Scientist: A phenylalanine on a loop of our target, a Stenotrophomonas acetyltransferase, lies beside the tail of an 80-residue minibinder.

The target is: MVIRQLGADDADSLWQARLQALRESPAAFLSTLAEAQNETADVMRAQLADPGTRYFGAFIDGKLAGFLRYVRPMRMARRHTAEVHSVHVGTGHRGQGIARQLLLAAFASARAEGIESLTLTVLEDNAAARGLYESLGFSVLGREPRAVKREGIYTDIVSYWITLH

The starting binder is: SEVARLEREMQALLQELQAIVDSGDQAEEARQEFYKAMREFAKAFLKIYKMGATSDEVSDMVHNLFRLKDEYLGTDRFSA

Predicted starting complex, target first:
């Protein structure tokens, strides 16, 4: 297994992996598969070249099995922070510590950039993700009650925060 | 120059994207216009990128594209 930062040359692999994530776990994302198809690999390639965004991928047998990104704010007063988004591990690869290793790679990269803290959000009922984040040292920052409504069912969003030492 | 032309195209597309966001229009037609402008922006940027000519101003425009995308379409913040 190889964990590394993704670049513009990984755009096709990342775009296909994101489409597959939406097929496998549509409820885990606000985007739909149809919306992601409208963005195309070119938009993904532009995002991979965005200096404010860093993607990390886990490769198994040369295929992208999981990914995440973090985004830094443009404003100088905020650049000591970043938000972690889109943590995903393919269904056939779960239970092998891949998400943990992706987050550890992101921590190392963020420290090297001078980032002092990371935040992320997760649906309240995602016990596996919450357990992972807490085991890595994330603390609950807050809760947004009734933040997501799908088919008349409300779900809270939990925000997490970690200091990078 | 070709870079200057591409930069002007990117700036015009950002203005179009900002106008759609400011309108608040979330109808399917407006959303499709947003996607089209975003794809056109990406194509113009990638030509500059391939030429090795990405300036700080171009980089700021790319970051602004993704800020507008998050504002209009929403951020996929959640973990799967």
């Amino acid at each position: 297994m190889v964990i590394r930062q993704l670049g513009a040359d990984d755009a096709d692999s990342l775009w296909q992996a994101r489409l597959q994530a939406l097929r496998e776990s549509p409820a885990a994302f606000l985007s739909t598969l149809a919306e992601a198809q409208n963005e195309t690999a070119d938009v993904m390639r532009a995002q991979l070249a965005d200096p404010g965004t860093r993607y990390f991928g886990a490769f198994i047998d040369g295929k992208l099995a999981g990914f995440l990104r973090y985004v830094r704010p443009m404003r100088m007063a905020r650049r000591h922070t970043a938000e972690v988004h889109s943590v995903h591990v393919g269904t056939g690869h779960r239970g092998q510590g891949i998400a943990r290793q992706l987050l550890l790679a992101a921590f190392a990269s963020a420290r090297a950039e001078g980032i002092e803290s990371l935040t992320l959000t997760v649906l309240e009922d995602n016990a596996a993700a919450r357990g992972l984040y807490e085991s890595l040292g994330f603390s609950v920052l807050g809760r947004e009650p009734r933040a997501v409504k799908r088919e008349g069912i409300y779900t809270d969003i939990v925000s997490y925060w970690i200091t990078l030492h | 120059s070709e870079v200057a032309r591409l930069e002007r195209e990117m700036q015009a597309l950002l203005q179009e994207l900002q106008a759609i966001v400011d309108s608040g229009d979330q109808a399917e037609e407006a959303r499709q216009e947003f996607y089209k402008a975003m794809r056109e922006f990406a194509k113009a940027f990638l030509k500059i990128y391939k030429m090795g000519a990405t300036s700080d101003e171009v980089s700021d425009m790319v970051h602004n594209l993704f800020r507008l995308k998050d504002e209009y379409l929403g951020t996929d913040r959640f973990s799967a």

Colleague: The structures and the changes in binding are all predictions, not measurements.

Scientist: In the binder's tail, what about aspartate 76 to glutamate with alanine 80 to serine?

Colleague: Computed binding holds steady, so the start remains the running best. Glu76 loses the salt bridge to target Arg18 but keeps the hydrogen bonds to target Leu30 and Ser31. Ser80 gives up packing on target Phe29 and His88.

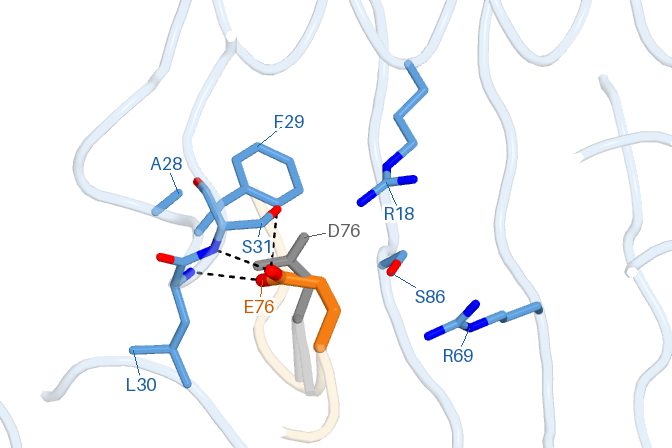
Aspartate 76 to glutamate, with the old side chain gray, the new one orange, and target residues including Arg18, Leu30 and Ser31 blue. Dashes in these pictures mark polar contacts in a single prediction; a bond that most other predictions lack is treated as absent in the text.

Scientist: And phenylalanine 78 to leucine, also in the tail?

Colleague: A predicted gain, making this mutant the running best. Leu78 keeps contact with target Leu30, Leu123 and Ile157, adds Thr121 and Val122, and forms a backbone hydrogen bond with Ser86. The smaller, branched side chain probably settles better into this largely hydrophobic pocket.

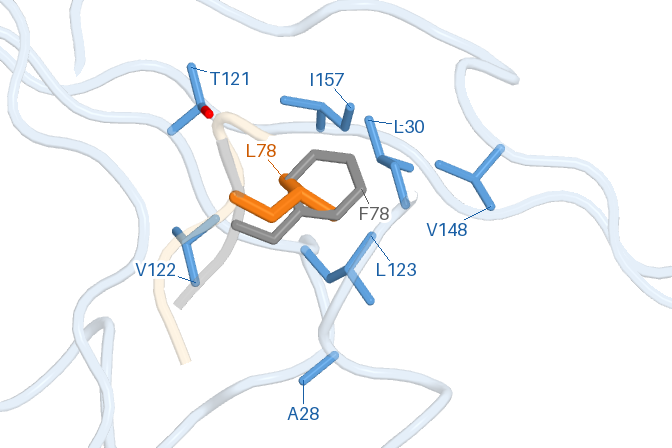
Phenylalanine 78 to leucine, among target Leu30, Thr121, Val122, Leu123 and Ile157.

Scientist: On helix 2, arginine 39 to lysine with tyrosine 49 to histidine?

Colleague: Computed binding goes down. Lys39 loses the hydrogen bond to the backbone of target Asn38, while His49 loses the one to target Asp9 and only grazes Ala8. Either shorter side chain could be responsible.

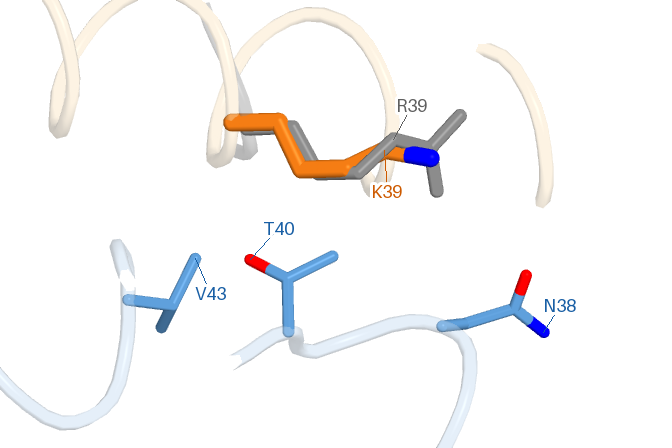
Arginine 39 to lysine, beside target Asn38 and Thr40.

Scientist: On helix 3, phenylalanine 66 to valine?

Colleague: This mutant is predicted to bind more weakly. The ring covers target Val43, Ala46, Gln47 and Asp50, whereas valine reaches only the last two. It seems too short to cover the hydrophobic part of that surface.

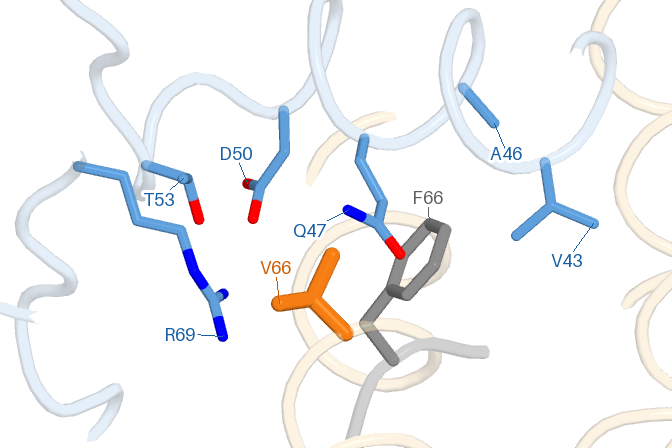
Phenylalanine 66 to valine, near target Val43, Ala46, Gln47 and Asp50.

Scientist: What about alanine 42 to glycine on helix 2, with serine 59 to lysine on helix 3?

Colleague: The pair is predicted to stabilize the complex and joins Leu78 in the running best. Gly42 eases off target Asp42 and Val43, and Lys59 rests on target Pro51 as serine does. Binder Arg39 gains a hydrogen bond to target Asn38, and binder Phe45 reaches target Arg45. Removing a methyl may let the helix reseat, but neither replacement can be credited alone.

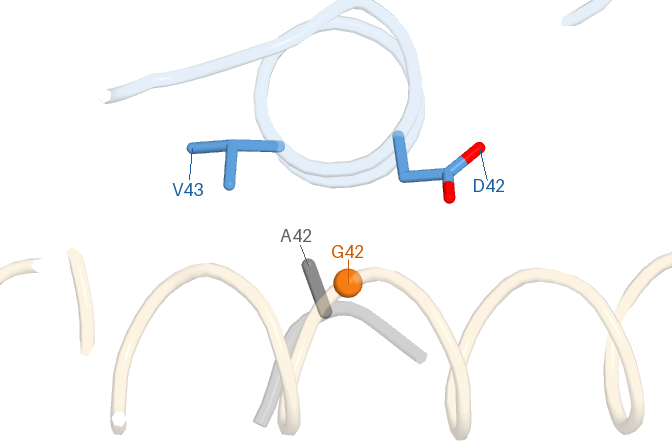
Alanine 42 to glycine, beside target Asp42 and Val43.

Scientist: Phenylalanine 66 to lysine?

Colleague: A large predicted loss. Lys66 abandons target Val43, Ala46 and Gln47, merely brushing Asp50 and Thr53. As with valine, lost hydrophobic cover is the likely cause, perhaps worsened here by a charge without a firm partner.

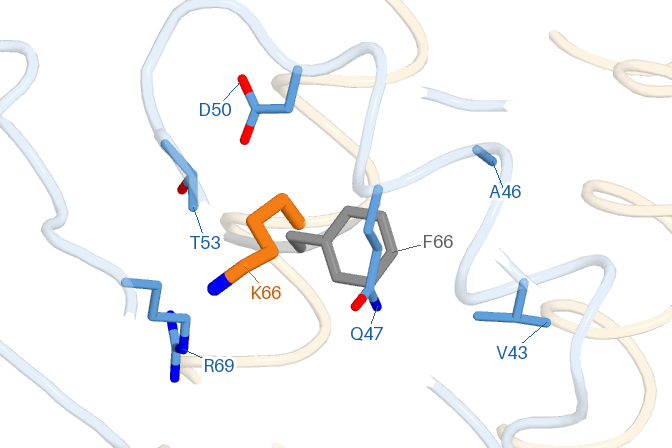
Phenylalanine 66 to lysine, near target Val43, Gln47, Asp50 and Thr53.

Scientist: Glutamine 32 to leucine on helix 2, with aspartate 76 to alanine?

Colleague: That is predicted to destabilize the complex. Ala76 loses the hydrogen bonds to target Leu30, Ser31 and Ser86, while Leu32 gives up only a faint touch on target Asn38. The missing carboxylate is the likelier cause, though this mutant doesn't isolate it.

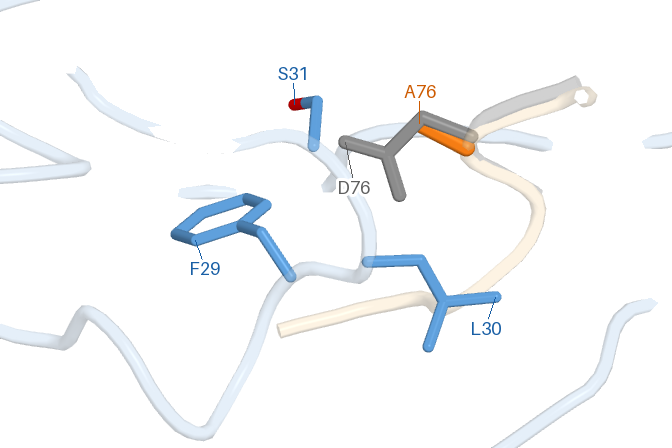
Aspartate 76 to alanine, beside target Phe29, Leu30 and Ser31.

Scientist: How about arginine 39 to glutamine?

Colleague: Predicted binding is about the same, so arginine stays. Unlike lysine, Gln39 keeps the hydrogen bond to the backbone of target Asn38, and it still lies against Thr40. Positive charge appears dispensable here.

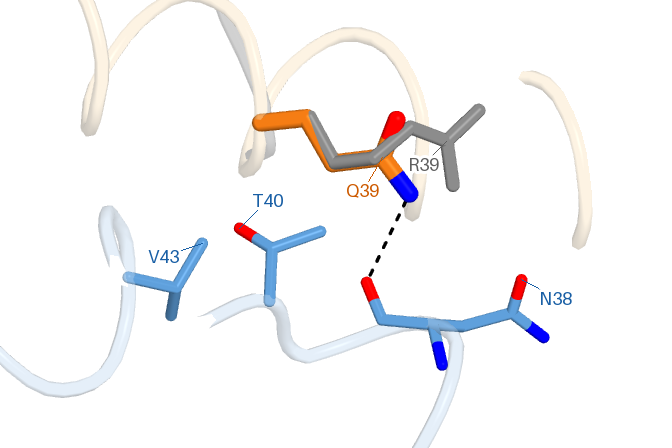
Arginine 39 to glutamine, with target Asn38 and Thr40.

Scientist: In the tail, arginine 77 to isoleucine with alanine 80 to asparagine?

Colleague: Computed binding hardly moves, and neither replacement is kept. Ile77 trades a salt bridge with target Glu144 for packing against Thr121. Asn80 hydrogen-bonds to target Ser25, His88 and Asn126. Gains and losses may cancel, or each may matter little.

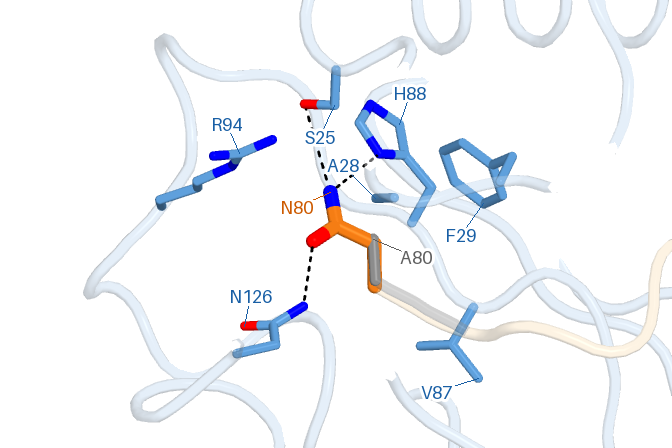
Alanine 80 to asparagine, among target Ser25, Phe29, His88 and Asn126.

Scientist: Glutamine 32 to glutamate with glycine 42 to aspartate?

Colleague: Computed binding goes down sharply. The binder's new aspartate presses against target Asp42 and Val43, while Glu32 finds no lasting partner. Crowding and repulsion between the aspartates are plausible, although both replacements add negative charge near an acidic target helix.

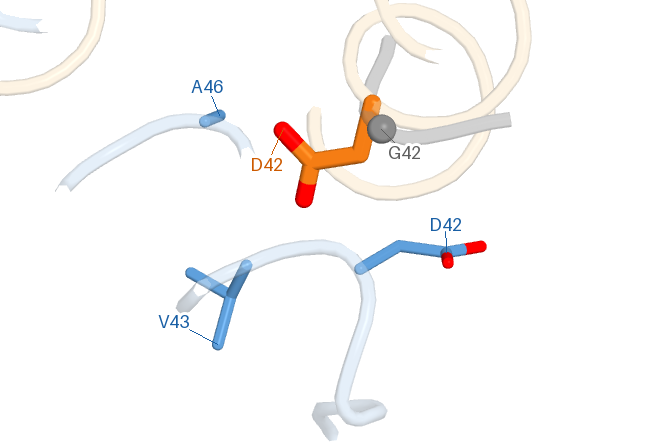
Glycine 42 to aspartate, beside target Asp42, Val43 and Ala46.

Scientist: Leucine 46 to glycine on helix 2, with lysine 69 to arginine on helix 3?

Colleague: There is no clear predicted change, and the running best stands. Gly46 lets go of target Arg45, which binder Tyr49 now reaches, possibly compensating. The new arginine preserves both the salt bridge to target Glu39 and the like-charge proximity to Arg18, and also approaches the target's own Arg69.

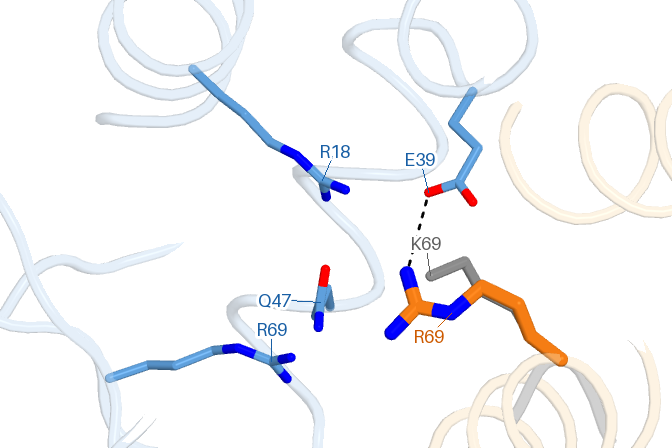
Lysine 69 to arginine, near target Arg18, Glu39 and Arg69.

Scientist: What of leucine 46 to proline with leucine 78 to glutamate?

Colleague: The mutant is predicted to bind far more weakly. Glu78 loses its pocket packing except on target Leu30, as might be expected for a charge among hydrophobic side chains. Pro46 touches target Asp42 and Arg45, but proline can distort a helix, so both may contribute.

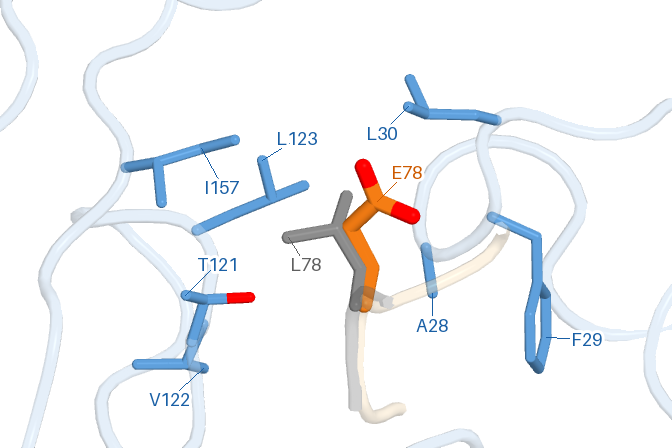
Leucine 78 to glutamate, with target Leu30, Val122, Leu123 and Ile157.

Scientist: Phenylalanine 45 to tryptophan on helix 2, with histidine 63 to tryptophan on helix 3?

Colleague: Together they are predicted to destabilize the complex greatly. Trp45 retains target Arg45, Ala46 and Ala49 as neighbours, but Trp63 loses histidine's hydrogen bond and packing with target Asp50. That loss, or the bulk of either new ring, could explain it.

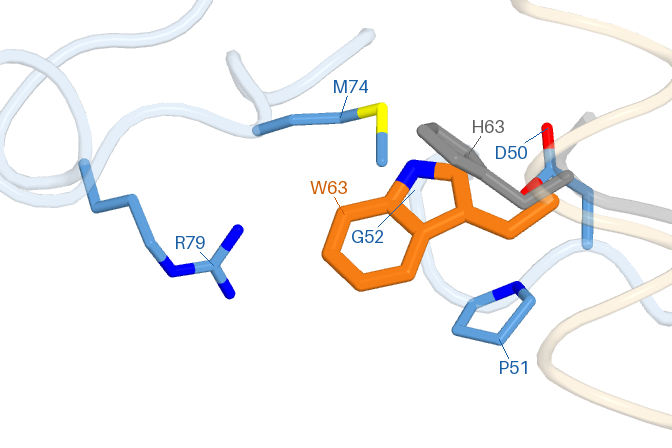
Histidine 63 to tryptophan, near target Asp50, Pro51 and Met74.

Scientist: Glutamine 32 to histidine with aspartate 76 to glutamate?

Colleague: Computed binding stays level, and neither is carried forward. His32 has no stable target contact, while Glu76 again hydrogen-bonds to target Leu30 and Ser31. Set beside the alanine mutant, this suggests that the target loop favors a carboxylate but tolerates either length.

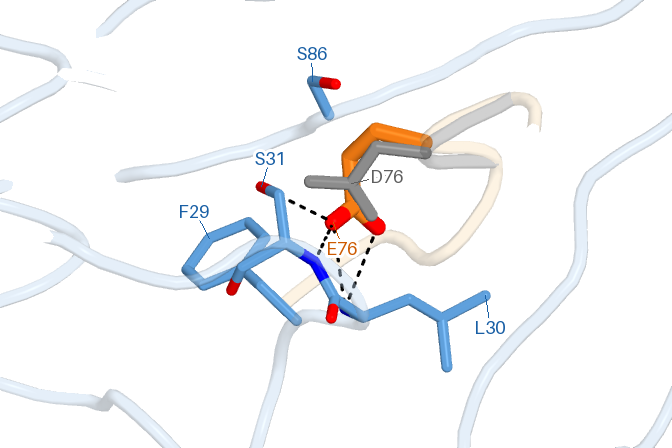
Aspartate 76 to glutamate, beside target Phe29, Leu30, Ser31 and Ser86.

Scientist: Phenylalanine 66 to tyrosine with leucine 78 to aspartate?

Colleague: The predicted loss is large. Tyr66 hydrogen-bonds to the backbone of target Val43 but stops packing against Val43 and Ala46. Asp78 hydrogen-bonds to target Leu30 and Ser31, leaving Thr121, Val122, Leu123 and Ile157. New polar bonds apparently cannot repay the packing lost across both sites.

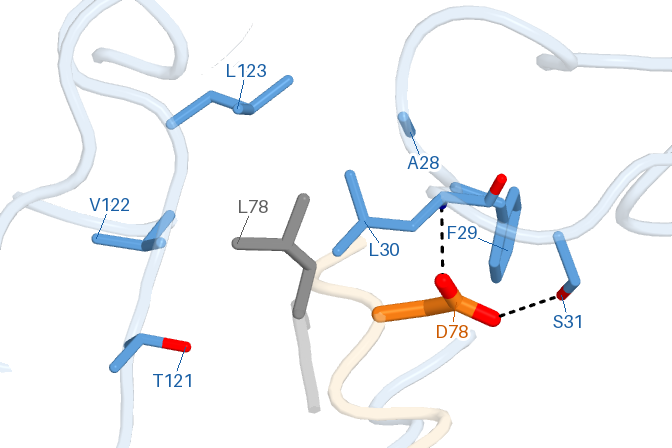
Leucine 78 to aspartate, with target Leu30, Ser31, Thr121 and Leu123.

Scientist: Which design comes out best overall?

Colleague: The one combining phenylalanine 78 to leucine, alanine 42 to glycine and serine 59 to lysine. It is predicted to bind far more tightly than the start, with a confidently modelled interface.

Its sequence is: SEVARLEREMQALLQELQAIVDSGDQAEEARQEFYKAMREFGKAFLKIYKMGATSDEVKDMVHNLFRLKDEYLGTDRLSA

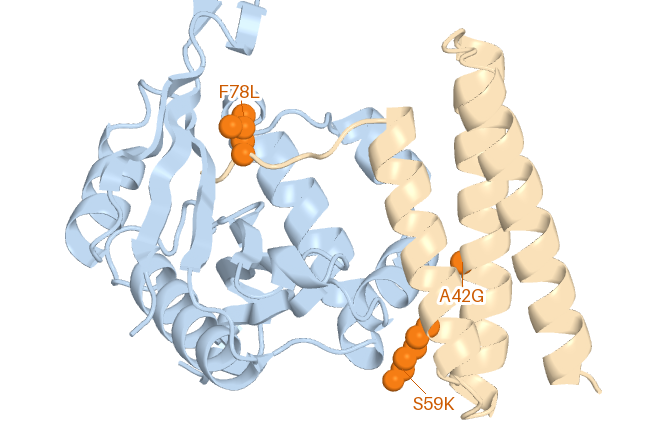
The final complex, target pale blue and binder pale orange, with side chains that differ from the start as orange spheres.

Scientist: So what does this target want from a binder?

Colleague: The predictions favor hydrophobic anchors: leucine at binder position 78, in the pocket lined by target Leu30, Leu123 and Ile157, and phenylalanine at 66, over target Val43 and Ala46. Single replacements support both.

Less directly, they favor a carboxylate at binder position 76 for the target's Leu30–Ser31 loop, arginine or glutamine at 39 for the backbone of target Asn38, histidine at 63 for target Asp50, and glycine at 42 together with lysine at 59. They argue against charges at either anchor, an acid facing target Asp42, proline within helix 2 and paired tryptophans at 45 and 63, though most of those warnings rest on combined replacements.